# Side-chain changes in an antibody Fv modelled against a glutathione S-transferase

The starting design was an antibody Fv whose predicted interface with a glutathione S-transferase of the NPAAA clade was largely hydrophobic and helical on the target side.

Target sequence: MEFFLYDGERQERAIKESLETLRVIENQSGLSEKMFISGNTIGLADIALGWVAHILPVMEEIVGVKFITIDAFPNLHSWMKNFLEIPAVKDNLPPHELLVEYYREKRKVFLAMAFHHHHHH

Starting design: VH: EVQLVQSGAEVKKPGESLKISCQAFGYPYFDYLTEWIRQMPGQGLEWIGLILTFYGLSNYNENFKGQATLSADKSSSTAYLQWSSLKASDTAMYFCARTEFFFFFRFHFDYWGQGTMVTVSS VL: DVVMTQTPLSLPVTPGEPASISCTSGQSVKESFLFSYVHWYLQKPGQSPKLLIYKVSNRASGVPDRFSGSGSGTDFTLKISRVEAEDVGVYFCSQTSLFSPTFGQGTKLEIK

Computed backbone of the complex, before any changes:
């Protein structure tokens, strides 16, 4: 998760690593033939990855990058849409603006702590 | 301080139901899973299931589907394990545990509750 | 489910001597789609389990450097370079992935 928690050259390296990980999931999940990773209904794999469907776009907006496009990751993109339409998710997902505000503050705190740690060593 | 506080020990009879709680302190509940593990006397650890508490999405060990039910109250940061129709073989210490999952990885169980002893007398 | 098999199940040790615990998975933890990891927990008498080693070889905060973990594929090892009295308890390996987590049977470490 370093692309969100850093900036500069370390962030750029983290972006590359994140894209490589997304490519593995895109190509090896079997999603080209399934609605969810676990088949016709969600399973443990879908729940554990569910944060990608609703948190990754928030982090992309905050950092100013775009990982998941329909052209580059069509299977993941379709999976994200299917996950977000699950009634329990749809009915409980916080408004996008509140998620952006929450994760922007979380990132700001982390960056401030890293700066203070560096300065006190 | 990260802490998981479980409800107290229970003594039950076969056929009764169970509901135990796990209240979370010191961390943002949204970013974490609450998972349940049991330990029968003198035996190892057995995973029961997890709940993504903010959404109320749960997933279970296949062995416990139909017996265990996980729920949560996000306003009080409390997760619940319910067990229907207890048997003597359900006598165990029941733990809740926290798992951070973020990006593409589900992490280890980094903090555990103190455990709830459940005794089912036959 | 991935079966995790620990050996030995009982480990009496003289203080100051080394100890080694094996954990073998029934499937490789590098299976294709999901990155699986092996972790180790210590349950001291009368306590809940506590994280000892995560992601095969990383010590949790506050864990002494006499504890080390290693392994890959199906075979994983926890080593204690010099056992101390406070190390008594039951050691569990576990795997976590996007599948159901599973635990080894436990290894009870006792002082001779």
């Amino acid at each position: 998760m370093e692309f969100f928690l850093y900036d500069g050259e370390r962030q750029e390296r983290a972006i590359k690593e994140s894209l490589e990980t997304l490519r593995v999931i895109e190509n090896q999940s079997g999603l080209s033939e399934k609605m969810f990773i676990s088949g016709n209904t969600i399973g443990l794999a879908d729940i554990a990855l569910g944060w990608v469907a609703h948190i990754l776009p928030v982090m992309e907006e905050i950092v100013g990058v775009k990982f998941i496009t329909i052209d580059a990751f069509p299977n993941l993109h379709s999976w994200m849409k299917n996950f977000l339409e699950i009634p329990a998710v749809k009915d409980n997902l916080p408004p996008h603006e509140l998620l952006v505000e929450y994760y922007r503050e979380k990132r700001k705190v982390f960056l401030a702590m890293a700066f203070h740690h560096h300065h006190h060593h | 301080e990260v802490q998981l506080v479980q409800s107290g020990a229970e003594v039950k009879k076969p056929g009764e139901s169970l509901k135990i709680s796990c209240q979370a302190f010191g961390y943002p509940y949204f970013d974490y899973l609450t998972e349940w593990i049991r330990q029968m006397p003198g035996q190892g650890l057995e995973w029961i299931g997890l709940i993504l508490t903010f959404y109320g999405l749960s997933n279970y060990n296949e062995n416990f589907k139909g017996q265990a039910t996980l729920s949560a109250d996000k306003s009080s940061s409390t997760a619940y394990l319910q067990w229907s129709s207890l048997k003597a073989s359900d006598t165990a210490m029941y733990f809740c545990a926290r798992t951070e999952f973020f990006f593409f990885f589900r992490f280890h169980f980094d903090y555990w509750g103190q455990g709830t002893m459940v005794t089912v007398s036959s | 489910d991935v079966v995790m098999t620990q050996t030995p199940l009982s480990l009496p040790v003289t203080p100051g001597e080394p100890a080694s615990i094996s954990c073998t998975s029934g499937q490789s933890v590098k299976e294709s789609f999901l990155f699986s990891y092996v972790h180790w927990y210590l349950q001291k008498p009368g306590q809940s389990p506590k994280l000892l080693i995560y992601k095969v070889s990383n010590r949790a905060s506050g864990v002494p450097d006499r504890f080390s973990g290693s392994g890959s594929g199906t075979d994983f090892t926890l080593k204690i370079s010099r056992v101390e009295a406070e190390d008594v308890g039951v050691y569990f390996c576990s795997q976590t992935s996007l599948f159901s987590p599973t635990f080894g049977q436990g290894t009870k470490l006792e002082i001779k």

Residues are numbered sequentially along each chain, not by an antibody scheme. Heavy-chain CDR-H1 lay against target Leu99 to Lys106, and CDR-H2 covered target Leu44, Ile47, His54 and Ala88 to Pro94. Phenylalanines in CDR-H3 reached target Thr21, Ile25 and Trp51, while the light chain touched target Thr21, Ala45 and Leu49.

All structures and effects on binding were computed, not measured. Each design was compared with the template, the best design so far, which stayed in place unless improved upon.

## 1. Heavy-chain positions 31 and 50

Heavy-chain Asp31, which hydrogen-bonded to target Tyr102 and Tyr103 and formed a salt bridge with Lys106, was changed to Asn. Heavy-chain Leu50, against target Leu44, became Phe. This design was a weaker predicted hit than the template. It could not be placed reliably, so lost charge and added bulk were only possible explanations.

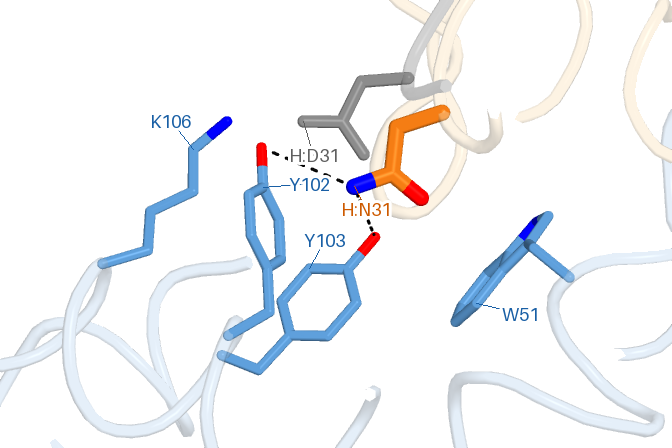
Heavy-chain Asp31 to Asn near target Tyr102, Tyr103 and Lys106, with the old side chain gray, the new one orange and target residues blue. The close-ups each come from a single predicted structure, whose polar contacts are dashed; the description keeps to bonds found in a majority of the models.

## 2. Heavy-chain positions 52 and 59

Heavy-chain Leu52, touching target Ile47, became Ile, and heavy-chain Asn59, touching target Leu44 and Ile47, became Leu. Carrying both, the Fv was predicted to bind more weakly. Its position was uncertain, but a hydrophobic patch evidently did not suit every hydrophobic shape.

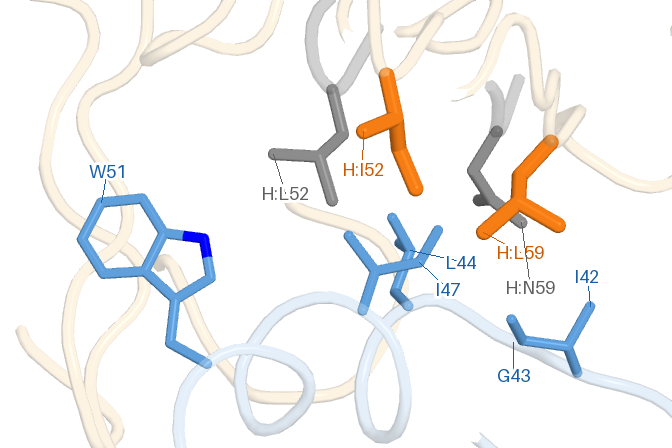
Heavy-chain Asn59 to Leu and Leu52 to Ile near target Leu44 and Ile47.

## 3. Heavy-chain position 55 and light-chain position 99

Heavy-chain Tyr55, hydrogen-bonded to target His54 and nestled against Val89, Asn92 and Leu93, became Gln. Light-chain Phe99, which grazed target Leu44, became Thr. The predicted result was a worse binder. No dependable complex emerged, though losing either ring could have cost nonpolar contact.

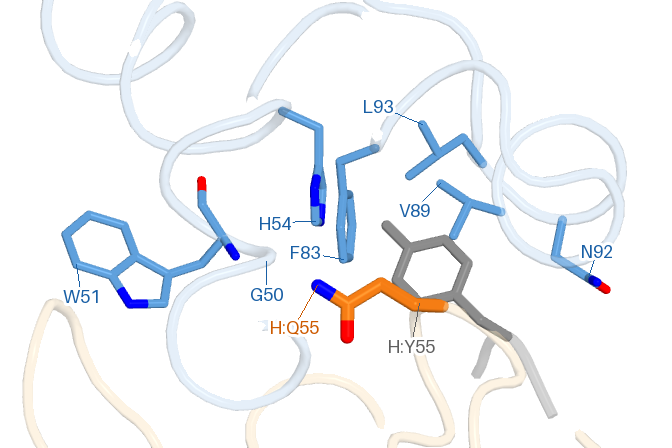
Heavy-chain Tyr55 to Gln near target His54, Val89, Asn92 and Leu93.

## 4. Heavy-chain positions 50 and 101

Heavy-chain Leu50, beside target Leu44, became Tyr, and heavy-chain Phe101, against target Ala48 and Trp51, became Ile. The computed verdict was worse, with no trustworthy placement. Both aromatic replacements at position 50 had fared poorly, suggesting limited room, although neither was tested alone.

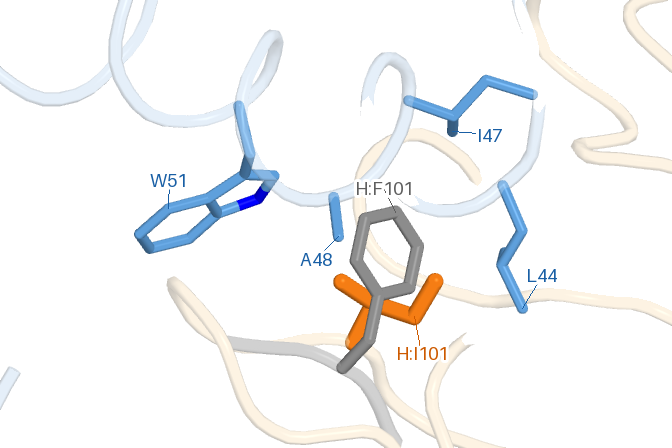
Heavy-chain Phe101 to Ile near target Ala48 and Trp51.

## 5. Heavy-chain position 31

The only change was heavy-chain Asp31 to Pro, replacing the partner of target Tyr102, Tyr103 and Lys106. This design was a weaker predicted hit, and its binding mode was unresolved. In this template, proline presumably offered nothing to offset the lost polar bonds.

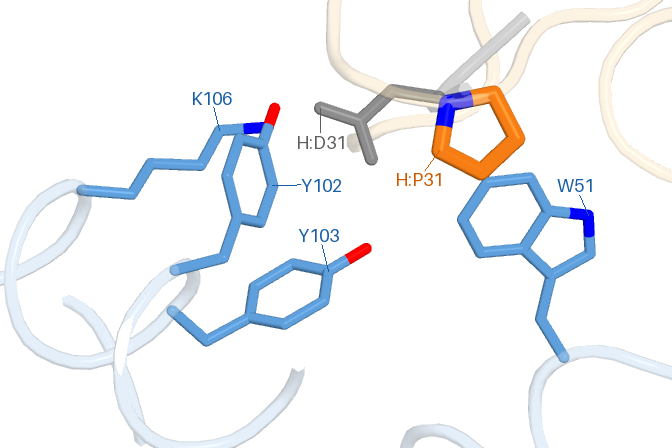
Heavy-chain Asp31 to Pro, laid onto the template's pose, near target Tyr102, Tyr103 and Lys106.

## 6. Heavy-chain position 59

Heavy-chain Asn59, against target Leu44 and Ile47, was changed to Ala. Carrying this change, the Fv was predicted to bind far more strongly, and it became the template.

Ala59 kept the Leu44 contact. Heavy-chain Leu57 moved from target Ala88 and Val89 to Ile47, Tyr55 gained target Ala88, and framework Lys74 hydrogen-bonded to target Asn92. A small nonpolar side chain probably let CDR-H2 settle more closely than Asn or Leu allowed.

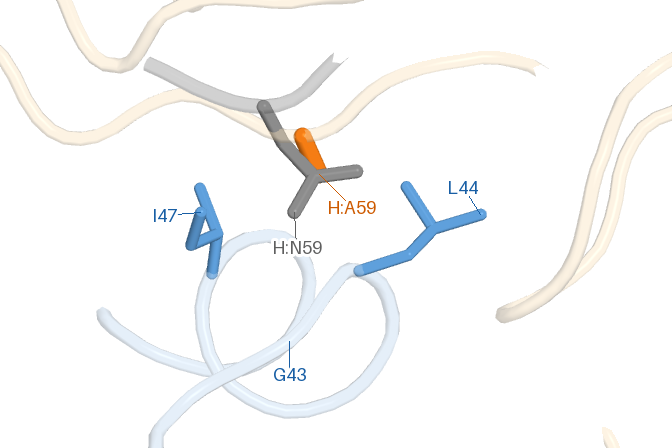
Heavy-chain Asn59 to Ala near target Leu44 and Ile47.

## 7. Heavy-chain positions 57 and 106

Heavy-chain Leu57, now against target Ile42 and Ile47, became Val. Heavy-chain Arg106, which brushed target Leu44 and Ala48, became Ser. The prediction was a much worse binder. Val57 retained only Ile47, Ser106 made no lasting contact, and heavy-chain Tyr55 lost target Ala88. Valine may have been too short, although the serine could also have contributed.

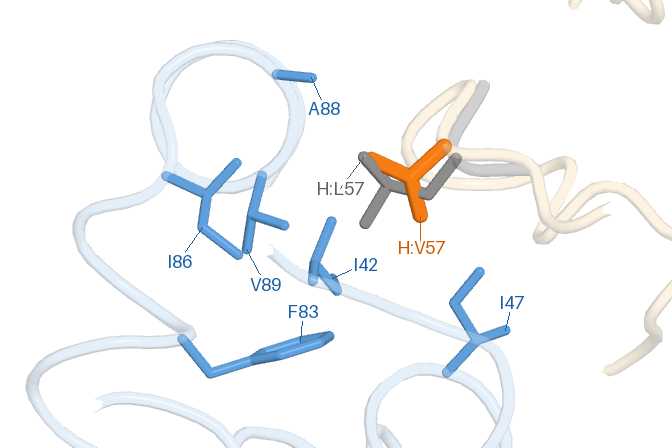
Heavy-chain Leu57 to Val near target Ile42, Ile47 and Phe83.

## 8. Heavy-chain positions 54 and 55

Heavy-chain Phe54, against target Asn92 and Pro94, became Arg, and heavy-chain Tyr55, in the pocket beside target His54, became Met. The computed verdict was far worse. Arg54 kept only Pro94, while Met55 kept Ala88, Val89 and Leu93 but lost His54 and Asn92. Flexible side chains apparently covered this surface less well than rings.

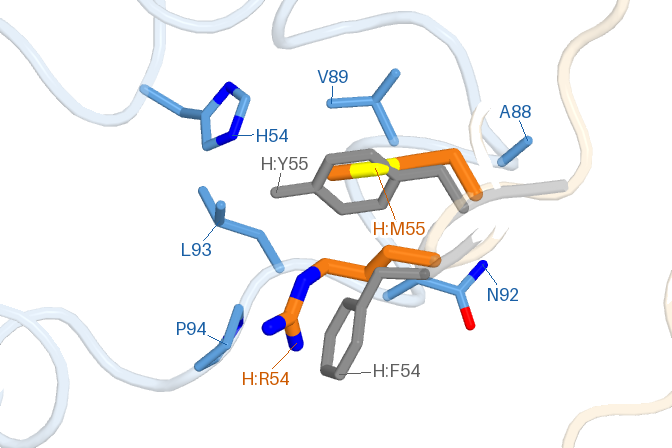
Heavy-chain Tyr55 to Met and Phe54 to Arg near target His54, Asn92 and Pro94.

## 9. Heavy-chain positions 57 and 58

Heavy-chain Leu57, spanning target Ile42 and Ile47, became Ala, and heavy-chain Ser58, at the fringe of Ile47, became Pro. This design was a far weaker predicted hit and could not be positioned with confidence. Shortening residue 57 may again have mattered, or proline may have distorted the backbone.

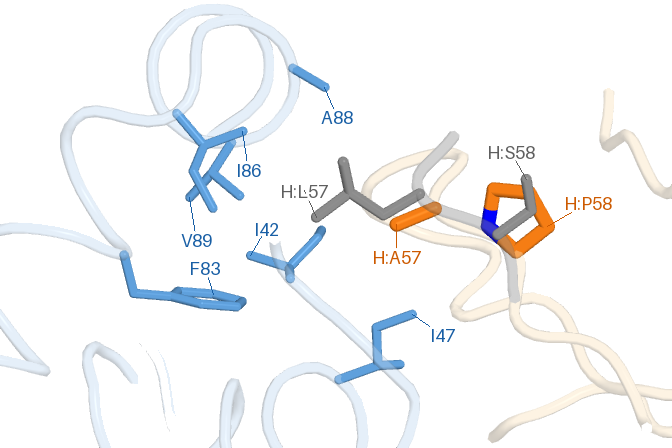
Heavy-chain Leu57 to Ala and Ser58 to Pro near target Ile42 and Ile47.

## 10. Heavy-chain positions 102 and 106

Heavy-chain Phe102, against target Phe4, Leu5, Met59 and Lys106, became Glu. Heavy-chain Arg106, marginally touching target Leu44 and Ala48, became Met. Carrying both, the Fv was expected to bind more weakly. Glu102 touched only target Met1, forming no salt bridge with Lys106, and Met106 had no stable partner. A carboxylate probably suited this mostly nonpolar site poorly.

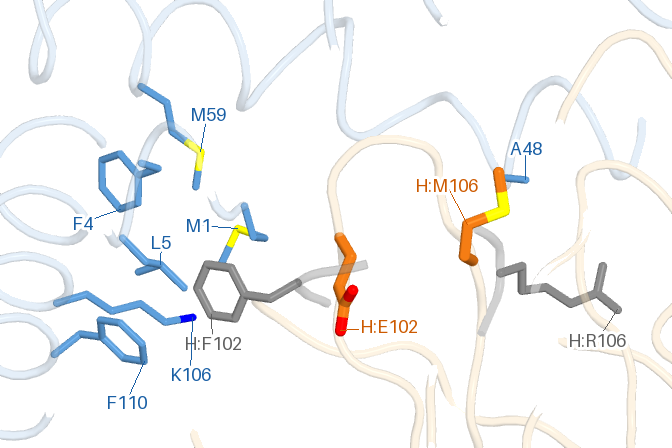
Heavy-chain Phe102 to Glu and Arg106 to Met near target Phe4, Leu5, Met59 and Lys106.

## 11. Heavy-chain positions 30 and 31

Heavy-chain Phe30, against target Leu99 and Tyr103, became Val. Heavy-chain Asp31, engaging target Tyr102, Tyr103 and Lys106, became Pro. The pair gave a better predicted binder and was carried forward.

Val30 met target Leu99 and Tyr102, and Pro31 lay against target His54 and Pro94. Heavy-chain Leu57 gained target Phe83, and Phe104 gained target Val52 and Leu56. Since proline alone had been unfavorable, its nonpolar seat probably depended on the smaller neighbor, the earlier Ala59, or both.

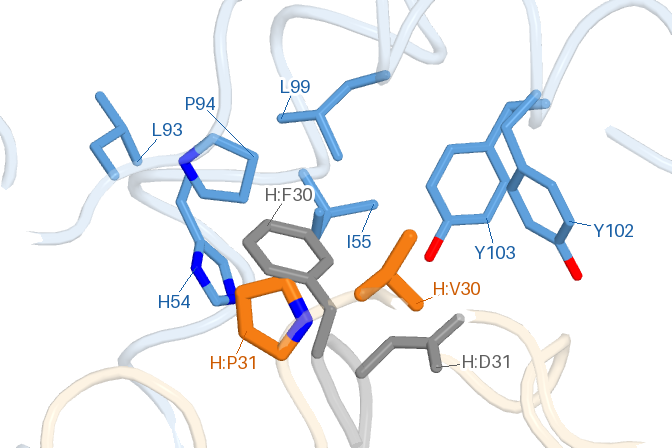
Heavy-chain Phe30 to Val and Asp31 to Pro near target His54, Pro94, Leu99 and Tyr102.

## 12. Heavy-chain position 55 and light-chain position 100

Heavy-chain Tyr55, between target His54 and Ala88 to Leu93, became Trp. Light-chain Ser100, skimming target Leu44, became Gly. The computed verdict was far worse. Trp55 reached target Phe83 and hydrogen-bonded to the Asn92 backbone, but lost Leu93 and the His54 hydrogen bond. Gly100 still skimmed Leu44, while heavy-chain Phe105 lost target Thr21 and Ile25. The larger ring may have displaced distant contacts.

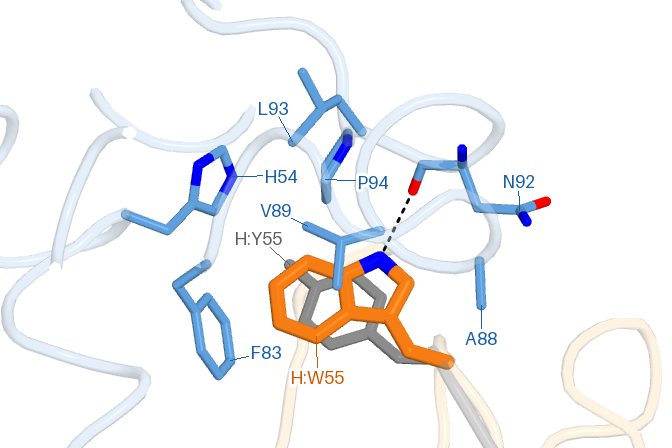
Heavy-chain Tyr55 to Trp near target His54, Phe83 and Asn92.

## 13. Heavy-chain position 52 and light-chain position 34

Heavy-chain Leu52, against target Ile47 and His54, became Val, as did light-chain Leu34, which had no regular target contact. This design was a comparable predicted hit and was not retained. Val52 only grazed Ile47, Val34 remained unengaged, and heavy-chain Leu57 lost target Phe83. The contacts did not explain why these losses were tolerated.

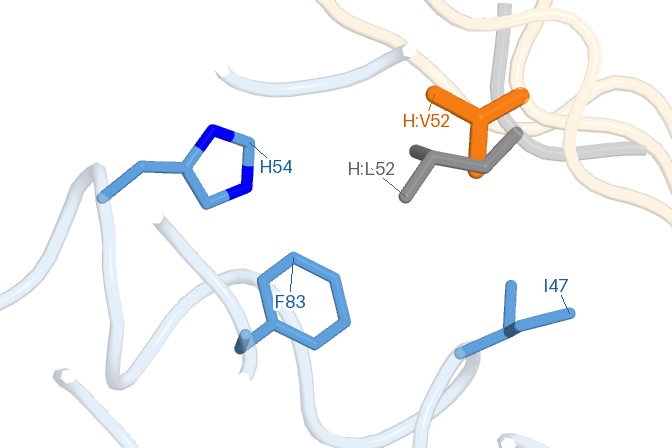
Heavy-chain Leu52 to Val near target Ile47, His54 and Phe83.

## 14. Heavy-chain positions 55 and 99

Heavy-chain Tyr55, hydrogen-bonded to target His54, became Phe, and heavy-chain Thr99, without persistent target contact, became Leu. Carrying both, the Fv was predicted to bind more strongly and became the template.

Phe55 kept all of tyrosine's neighbors without the hydrogen bond, suggesting that the ring mattered more than the hydroxyl. Leu99 remained unengaged but may have reshaped CDR-H3, where Arg106 gained a salt bridge with target Glu2, Phe105 gained target Trp51, and Phe104 lost target Val52 and Leu56. Neither change could be credited alone.

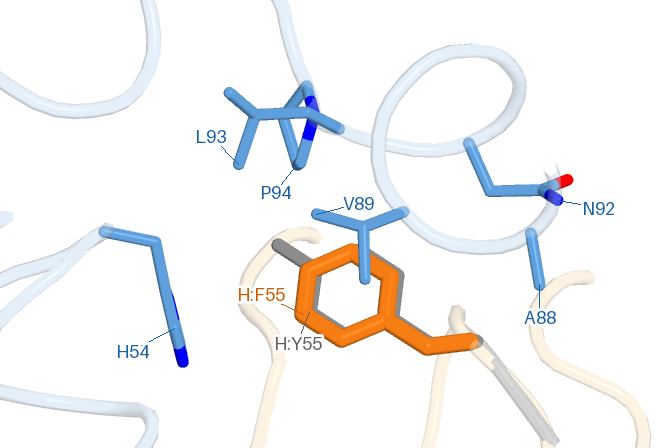
Heavy-chain Tyr55 to Phe near target His54, Ala88, Val89, Asn92 and Leu93.

## 15. Heavy-chain positions 30 and 31

Heavy-chain Val30, against target Leu99 and Tyr102, became Thr, and heavy-chain Pro31, against target His54 and Pro94, reverted to Asp. The prediction was a much worse binder. Asp31 again bonded to target Tyr102 and Lys106, but Thr30 disengaged, the Fv shifted, and heavy-chain Phe102 lost target Phe4 and Leu5. The polar bonds apparently could not repay the lost hydrophobic contact.

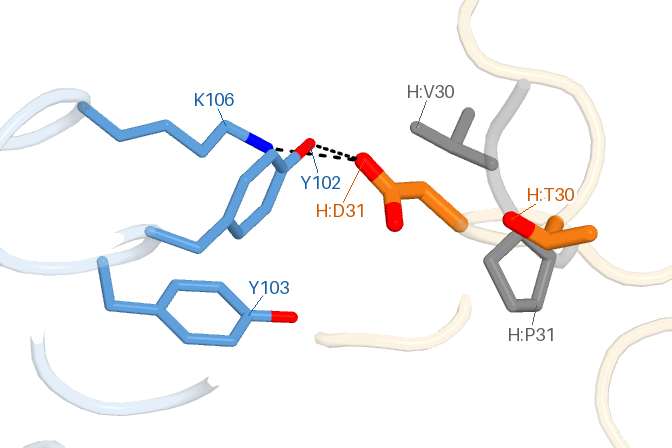
Heavy-chain Pro31 to Asp and Val30 to Thr near target Tyr102, Tyr103 and Lys106, with the template laid onto the new pose.

## 16. Heavy-chain position 106

Heavy-chain Arg106, salt-bridged to target Glu2, became Lys. The computed verdict was essentially no difference, and Arg was kept. The lysine only brushed Glu2, so the bridge probably contributed little.

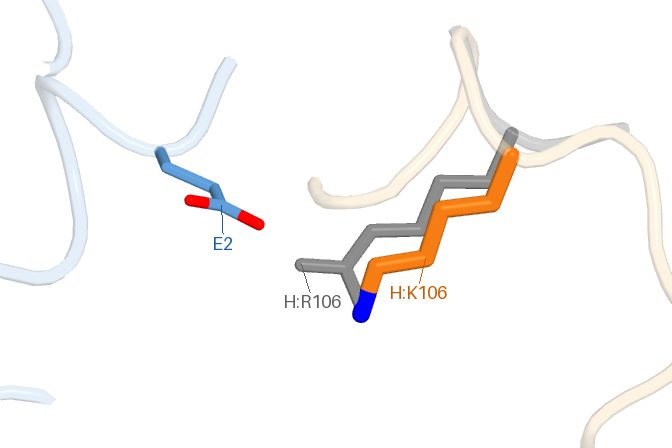
Heavy-chain Arg106 to Lys near target Glu2.

## What the predictions favored

Design 14 was the best overall, with a confidently modelled interface and far better predicted binding than the start. It carried heavy-chain Phe30 to Val, Asp31 to Pro, Tyr55 to Phe, Asn59 to Ala and Thr99 to Leu.

Final design: VH: EVQLVQSGAEVKKPGESLKISCQAFGYPYVPYLTEWIRQMPGQGLEWIGLILTFFGLSAYNENFKGQATLSADKSSSTAYLQWSSLKASDTAMYFCARLEFFFFFRFHFDYWGQGTMVTVSS VL: DVVMTQTPLSLPVTPGEPASISCTSGQSVKESFLFSYVHWYLQKPGQSPKLLIYKVSNRASGVPDRFSGSGSGTDFTLKISRVEAEDVGVYFCSQTSLFSPTFGQGTKLEIK

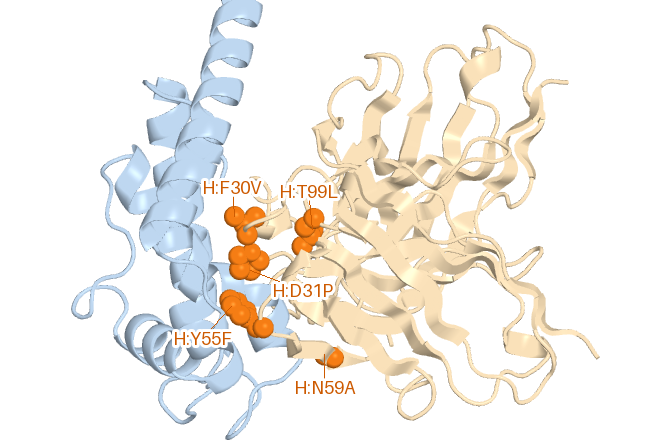
The final complex, with the target pale blue, the Fv pale orange and side chains differing from the start as orange spheres.

The predictions favored closely fitted nonpolar side chains. On the heavy chain, this meant Ala59 against target Leu44, Leu57 spanning target Ile42, Ile47 and Phe83, and a phenyl ring at 55 between target His54 and Ala88 to Leu93. Val30 and Pro31 were favored together, covering target Leu99, Tyr102, His54 and Pro94. Heavy-chain Phe102 to Phe105 covered target Phe4, Leu5, Thr21, Ile25 and Trp51, supported by light-chain Phe35 near target Thr21 and Phe99 near target Ala48.

Mostly on the evidence of paired changes, the predictions argued against aromatics at heavy-chain 50, shorter residues at 57, flexible or larger ones at 55, and an acid at 102. They also disfavored trading hydrophobic fit for a salt bridge with target Lys106.